The target is protein FAM72A from Lophotrochozoa.

Target sequence: MPEKDVLPTFENKRVVELTCKFCGNVVCDRGMKAILLADAAVELYSTDLPPADSVALINASYQTEKCKCRIKDIACLGCGNVVGYTVVQPCRLCLESCNNGHFWMFLSQGVDAMDRVDHTGTSILLWGQLQLEEARLREKRSDFSLECCR

Starting minibinder sequence: GRRFSRGSFRELVREIYERFRDNGFIFFFLRQIAGIVFTSRSEEEALRYLEFFGENFREELSREEMEQVVEFLEENPDFRFLLPAIRAALQ

Modelled complex:
Amino acid sequence: MPEKDVLPTFENKRVVELTCKFCGNVVCDRGMKAILLADAAVELYSTDLPPADSVALINASYQTEKCKCRIKDIACLGCGNVVGYTVVQPCRLCLESCNNGHFWMFLSQGVDAMDRVDHTGTSILLWGQLQLEEARLREKRSDFSLECCR
Amino acid sequence: GRRFSRGSFRELVREIYERFRDNGFIFFFLRQIAGIVFTSRSEEEALRYLEFFGENFREELSREEMEQVVEFLEENPDFRFLLPAIRAALQ
């Protein structure tokens, strides 16, 4: 399947850094502004990688009111406040309708968002550029590491 | 470790979808694993994310579902580095 047919392109969406509104800790450095599928009036931020160093899953999983998805709340490790949720078991409709493939969500009332800039510091980083930007940073780090190991 | 191509990832997601369309939870779980592996910068980073993911999602899968997940991972060379950790977690 072509890239455009498998995942809707979000290449022009801005990459945001998310910080906890309650304590200021960074909770995610690869966020994307999104709209809740069940209610388009609800704005939130999603991400693709588990924010493993920044949050903990808390409480028992529960079913959402508007669909049969089961979710767990996520809390900021810096302060313990709930800042979002993750999907632990999507319902079939939501699984088939989830266009960006992100299952980690941050609530706009729990986080502040700031646009990230690219390696030059002059342009806002877009999701279409994120894989290249990550590779560029890895090459730079790897070069330094190889030199030191000798 | 060689990073996976983007074309390879999309083909893999399609394969998972076709194989597990009757069990959306297995598809969901494997898609998350695949996304982490393809997005992570190293096998060490991928294992760290998957340990976090596995610790927090393990109880959501039945034993039979987890066996199907392991079977799929065993069939794909790109995921074989995960198997020692996953098998240890199943004990």
């Amino acid at each position: 399947m072509p890239e455009k047919d498998v995942l809707p392109t979000f290449e022009n969406k801005r990459v945001v850094e998310l910080t906890c509104k309650f304590c200021g800790n960074v909770v995610c450095d690869r966020g994307m502004k999104a709209i809740l599928l069940a209610d388009a009036a609800v704005e939130l931020y999603s991400t693709d990688l588990p924010p493993a160093d920044s949050v903990a899953l808390i409480n028992a999983s529960y079913q959402t009111e508007k669909c049969k998805c089961r979710i767990k709340d996520i809390a900021c490790l810096g302060c313990g406040n709930v800042v979002g949720y993750t999907v632990v078991q999507p319902c079939r409709l939501c699984l088939e309708s989830c266009n960006n493939g992100h299952f980690w969500m941050f609530l706009s009332q729990g986080v502040d968002a700031m646009d990230r800039v690219d390696h030059t510091g002059t342009s806002i980083l877009l999701w279409g550029q994120l894989q290249l930007e990550e590779a560029r940073l890895r090459e730079k780090r790897s070069d330094f590491s190889l030199e030191c190991c000798r | 470790g060689r990073r996976f191509s983007r074309g390879s990832f999309r083909e893999l997601v399609r394969e998972i979808y076709e194989r597990f369309r009757d069990n959306g939870f297995i598809f969901f779980f494997l898609r998350q694993i695949a996304g982490i592996v393809f997005t992570s910068r190293s096998e060490e980073e991928a294992l760290r994310y998957l340990e976090f993911f596995g610790e927090n999602f393990r109880e959501e899968l039945s034993r039979e579902e987890m066996e199907q997940v392991v079977e799929f991972l065993e069939e794909n060379p790109d995921f074989r580095f995960l198997l020692p950790a996953i098998r240890a977690a199943l004990q």

All structures and binding effects here are computed estimates that only experiments could confirm.

The first variant carried Y17K, in the binder's first helix, where Tyr17 had grazed the target's Glu96. The predicted effect on binding was essentially nil. The pose shifted and Lys17 found no lasting partner, so a nearby acid was apparently not enough to secure a salt bridge. The starting sequence remained the working design.

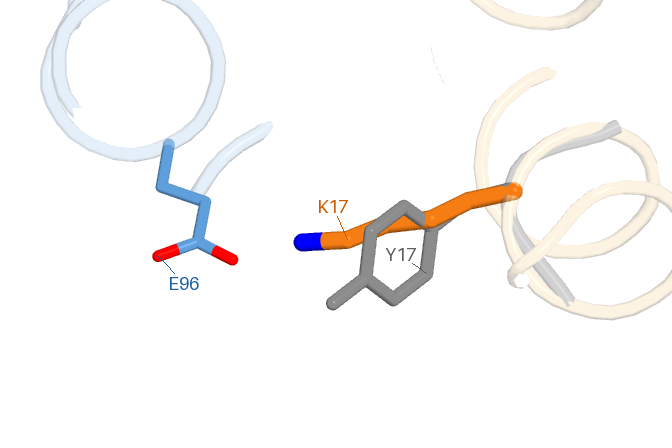
Y17K near the target's Glu96, with the old side chain gray, the new one orange and target residues blue. Dashes in these pictures mark polar contacts in a single prediction; a bond that most other predictions lack is treated as absent in the text.

T39E changed a second-helix threonine that rested against the target's Leu49. With it introduced, the binder was predicted to be neither tighter nor weaker. Glu39 kept that contact and formed a salt bridge with the target's Arg30, but also sat near its Asp48. Attraction and repulsion may have cancelled, and the replacement was dropped.

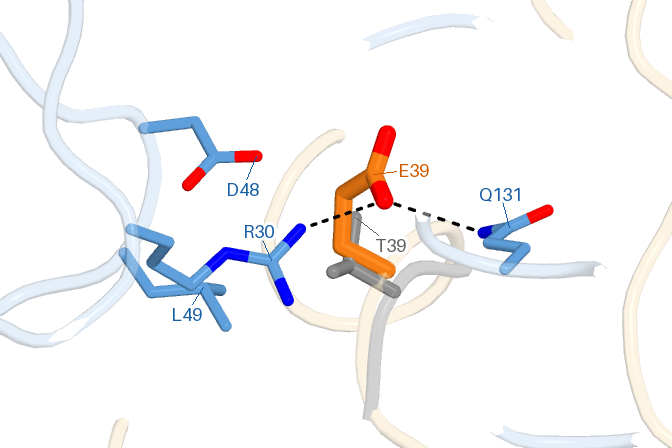
T39E among the target's Arg30, Asp48 and Leu49.

N56A shortened a third-helix residue lying against the target's Leu57. Judged against the working design, it conferred greatly improved predicted binding. Ala56 still touched Leu57 and gained a backbone hydrogen bond to the target's Lys72. As the pose shifted, the binder's Phe52 reached the target's Pro51 and Val55, although the binder's Phe57 left the target's Trp104. A small nonpolar side chain probably let the helix settle better on this hydrophobic surface. This became the working design.

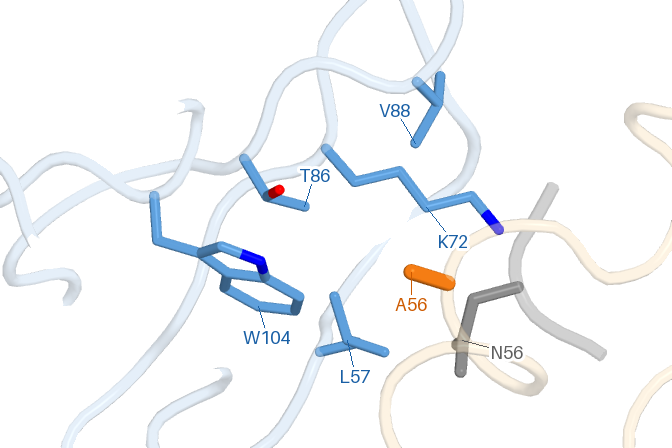
N56A beside the target's Leu57, Lys72 and Trp104.

S40I replaced a loop serine that had no persistent target contact. The variant's modelled grip was much looser than before. Ile40 found no partner either, but the pose moved and the binder lost its hydrogen bonds to the target's Lys72 and Gln89. The loop may not accommodate a bulky, branched residue, and Ser40 stayed.

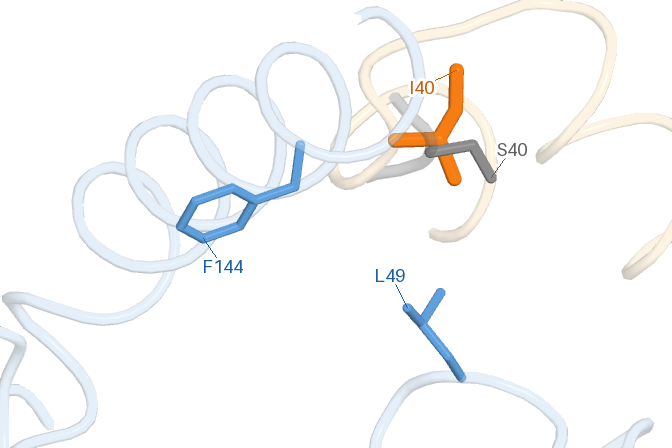
S40I with the target's Leu49 and Phe144.

F27Y and G35N came together in the second helix, where neither old residue was in steady contact with the target. The pair was predicted to be favorable. Tyr27 brushed the target's Val6, Asn35 hydrogen-bonded to the backbone of its Asp48, and the binder's Phe53 gained contact with the target's Pro50. The credit could not be divided from this variant, and both replacements joined the working design.

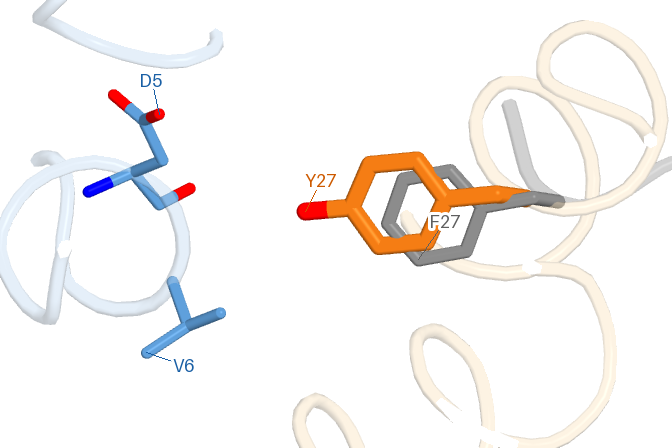
F27Y near the target's Asp5 and Val6.

R21E reversed the charge of a loop residue that had no stable hold on the target. Once it was introduced, the binder was expected to bind more weakly. Glu21 only skimmed the target's Arg92, while the binder's Phe53 left the target's Pro50 and a backbone hydrogen bond to the target's Gln89 disappeared. The local contacts did not explain those losses. Arg21 was retained.

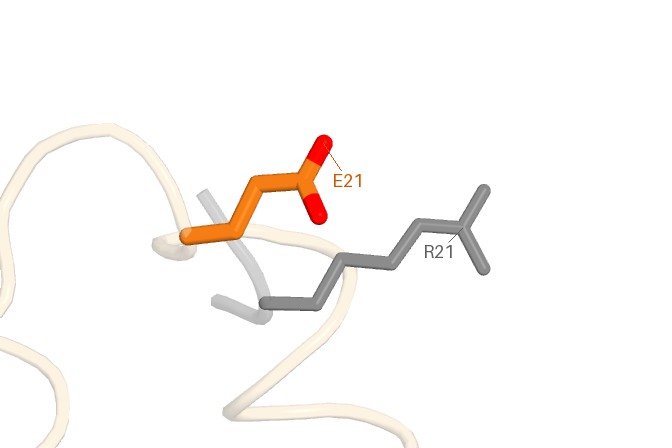
R21E, with no target residue close enough to be drawn.

E60D trimmed a third-helix glutamate that lay against the target's Val88 and hydrogen-bonded to its Ser61 and, through the backbone, Gln89. Compared with the working design, it diminished predicted binding. In a shifted pose, Asp60 made only glancing contact with the target's Ser61, Arg70 and Val88. The charge was unchanged, so reach was probably what mattered, and the glutamate stayed.

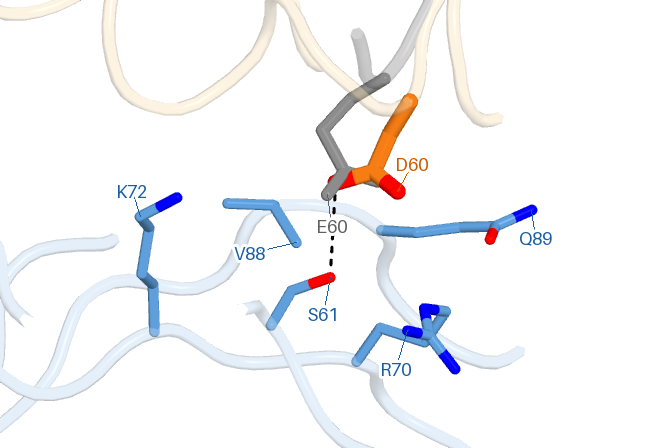
E60D among the target's Ser61, Arg70, Val88 and Gln89.

Y49Q removed a third-helix ring that covered the target's Leu49 and Pro50. This variant's computed grip was far looser. Gln49 touched the same residues, but the pose shifted and the binder's Phe52 lost the target's Ala56. A flexible amide likely covers this nonpolar patch less well than a flat ring. It was discarded.

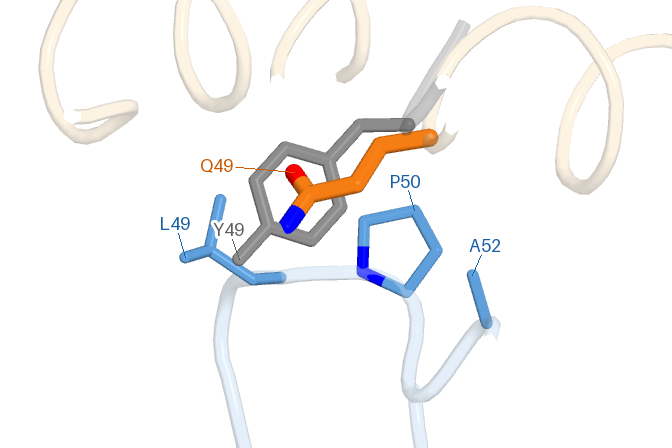
Y49Q against the target's Leu49, Pro50 and Ala52.

Y49F took just the hydroxyl from that same tyrosine over the target's Leu49 and Pro50. The prediction was unfavorable, though less so than for glutamine. Phe49 kept both contacts and added the target's Ala52, while the binder's Phe53 lost the target's Pro50. The ring seemed to supply part of what was needed and the hydroxyl the rest, although no hydrogen bond to the target accounted for it. Tyr49 remained.

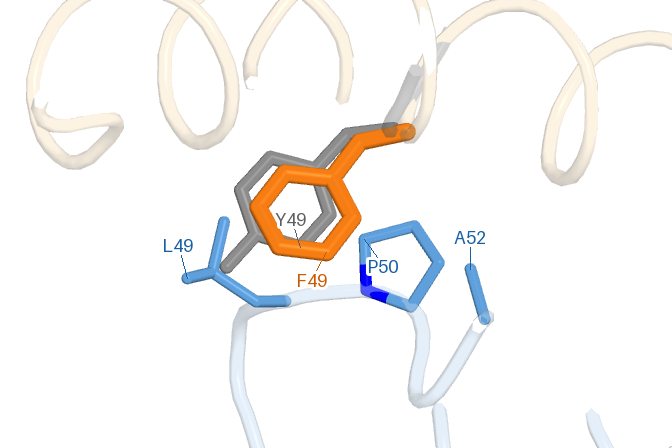
Y49F against the target's Leu49, Pro50 and Ala52.

R10F altered a first-helix arginine leaning on the target's Leu7. With it in place, the model gave a weaker binder. Phe10 also leaned on Leu7, so extra hydrophobicity bought no new partner. The positive charge may have suited the target's nearby Glu3, with which the arginine had paired in the starting design, and Arg10 was kept.

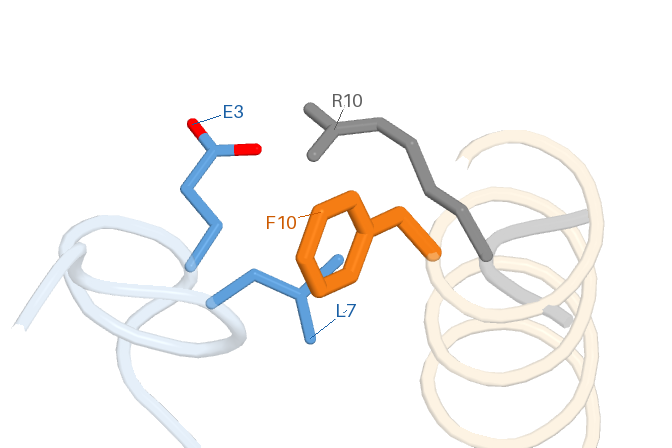
R10F near the target's Glu3 and Leu7.

Q32M changed a second-helix glutamine that sat against the target's Phe103. Relative to the working design, it sharply reduced predicted binding. Met32 still met Phe103, but the binder's Phe52 and Phe53 lost contacts and its Ala56 lost the hydrogen bond to the target's Lys72. The amide, which hydrogen-bonded to the target's Trp104 in some other variants, may help position the helices. Gln32 stayed.

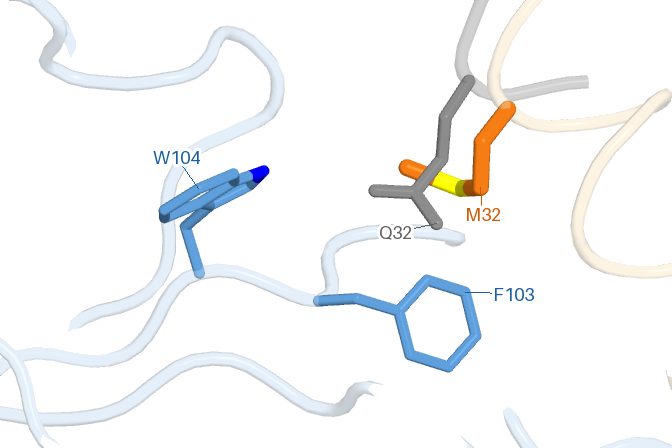
Q32M beside the target's Phe103 and Trp104.

R3K exchanged one positive residue for another in the binder's N-terminal loop, where Arg3 had no regular target partner. The variant's predicted hold was looser than before. Lys3 had no partner either, leaving no direct explanation for the contacts lost at the target's Pro50 and Gln89. It was not adopted.

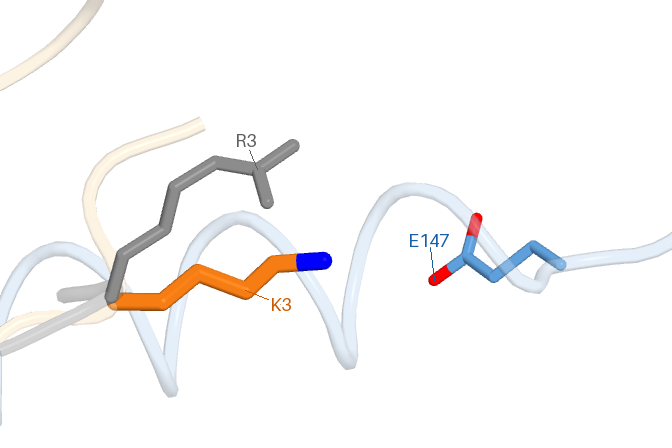
R3K near the target's Glu147.

The next variant combined R21E, at the unengaged loop position, with F25R, where a second-helix ring lay against the target's Gln89. Together they were computed to be unfavorable. Arg25 still reached Gln89 and Glu21 had no stable contact, but the binder moved, gaining contacts at the target's N-terminus and losing some at its Phe103 and Pro51. Since R21E had already hurt alone, F25R could not be blamed separately. Neither was kept.

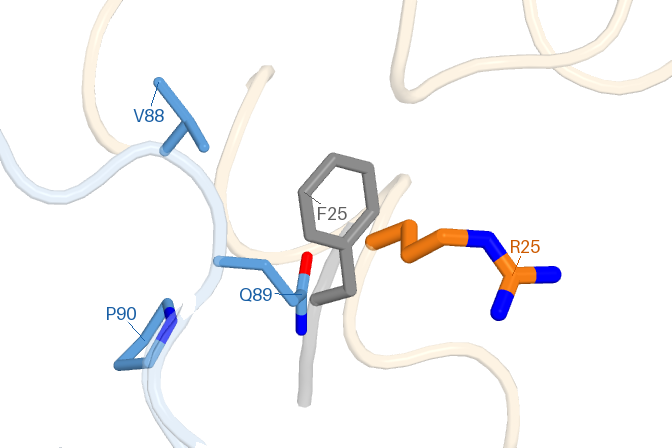
F25R beside the target's Val88, Gln89 and Pro90.

R10P was paired with R58M, replacing the first-helix arginine on the target's Leu7 and a third-helix arginine that grazed its Lys72. Once both were introduced, predicted binding became weaker. Neither new residue held on to the target, and the pose shifted. Proline can disrupt a helix and, like phenylalanine, removed the charge at position 10, but its share of the loss was uncertain. Both arginines stayed.

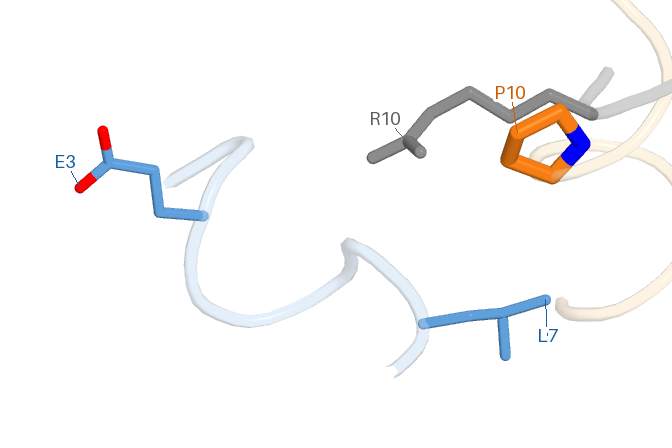
R10P near the target's Glu3 and Leu7.

F28V shrank a second-helix residue that touched the target's Val87, Val88, Pro90, Leu95 and Phe103. Set against the working design, it improved predicted binding. Val28 retained only Val88, Pro90 and Phe103, but the binder repositioned: its Tyr17 met the target's Leu95, its Asp22 formed a salt bridge with the target's Arg92, and its Phe25 reached the target's Arg70. The large ring may have been propping these neighbors away. This variant became the working design.

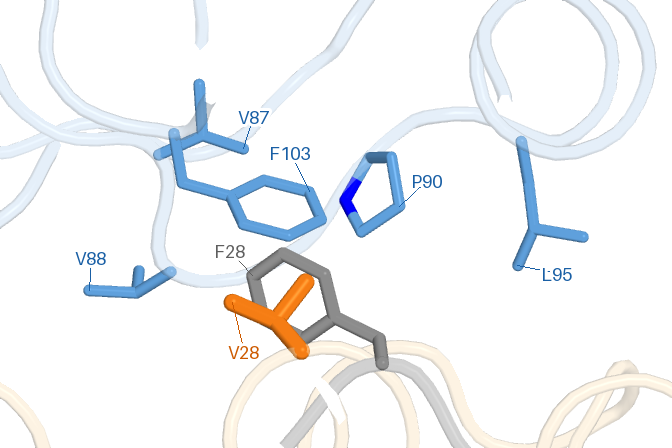
F28V among the target's Val87, Val88, Pro90, Leu95 and Phe103.

N35G restored the second-helix glycine in place of an asparagine that now hydrogen-bonded to the backbone of the target's Asp48 and Gly101. The modelled grip was about as tight as before. Gly35 made no lasting contact, so those bonds apparently added little, perhaps because water could satisfy the same groups. That hinted that F27Y had driven the earlier joint gain, though the pose had since changed. The working design kept Asn35.

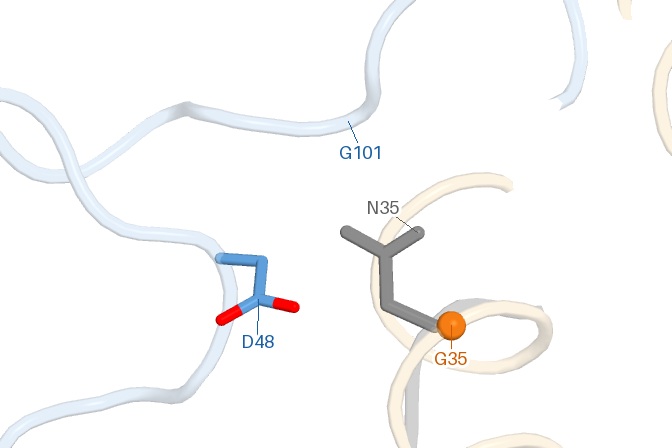
N35G near the target's Asp48 and Gly101.

N35L and F52E replaced that hydrogen-bonding asparagine and a third-helix ring nestled among the target's Pro50, Pro51, Ala52, Val55 and Trp104. The combination was predicted to be strongly unfavorable. No reliable binding arrangement emerged, so new contacts could not be assigned. Putting a charge into a hydrophobic patch was the likelier cause, but a clash from Leu35 could not be excluded. Both were dropped.

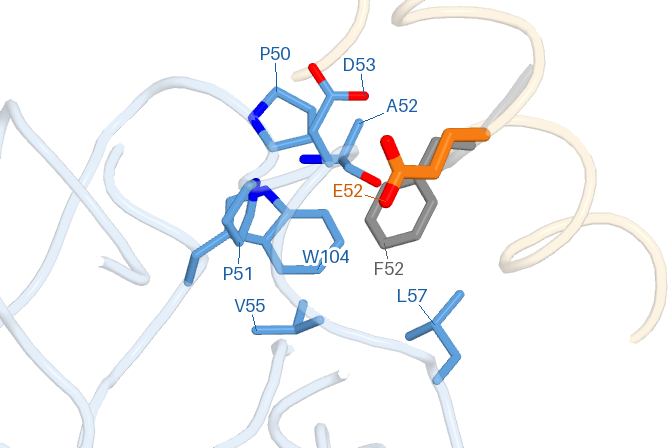
F52E laid onto the earlier design's pose, among the target's Pro50, Pro51, Ala52, Val55 and Trp104.

R41T and F52Q changed a loop arginine lying against the target's like-charged Arg138, near its Arg141, and the same ring in the patch around the target's Pro50. With both introduced, the binder was predicted to be weaker. Thr41 scarcely reached Arg138, and Gln52 retained only the target's Ala52. The binder's Ile36 and Phe53 also lost contacts. Lost hydrophobic packing plausibly outweighed any relief from repulsion, although the replacements were not separated. Neither was carried forward.

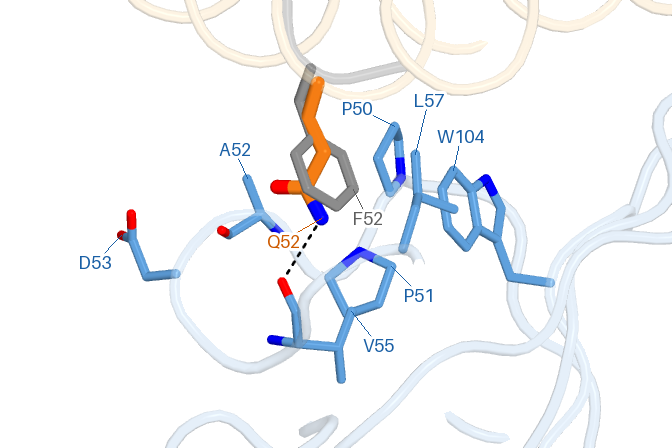
F52Q among the target's Pro50, Pro51, Ala52, Val55 and Trp104.

The best design overall was therefore the F28V variant, which also carried F27Y, G35N and N56A. It had a confidently modelled interface and was predicted to bind far better than the start.

Final sequence: GRRFSRGSFRELVREIYERFRDNGFIYVFLRQIANIVFTSRSEEEALRYLEFFGEAFREELSREEMEQVVEFLEENPDFRFLLPAIRAALQ

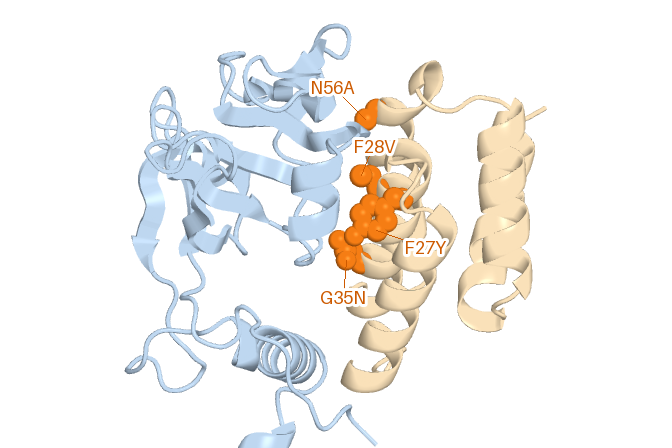
The final complex, with the target pale blue, the binder pale orange and side chains that differ from the start as orange spheres.

For this target, the predictions favored aromatic cover of the surface formed by its Leu49, Pro50, Pro51, Ala52, Val55 and Trp104, supplied by the binder's Tyr49, Phe52 and Phe53. They favored smaller nonpolar residues at two other spots: binder Ala56 against target Leu57, and binder Val28 against target Val88, Pro90 and Phe103. Binder Gln32 suited the target's Phe103 and Trp104 better than methionine did, and binder Glu60 appeared to need its full length to reach the target's Ser61 and Val88. At the edge, the binder's Tyr17 and Tyr27 met the target's Leu95, and its Asp22 paired with the target's Arg92.

The predictions argued against polar replacements for the binder's rings at 49 and 52 (the latter tested only in pairs), against isoleucine at 40, and against changing its Arg3, Arg10 or Arg21 in the ways tried. An added salt bridge at 39 and the hydrogen bonds at 35 made little computed difference, so the fit of the helices appeared to matter more than extra polar contacts.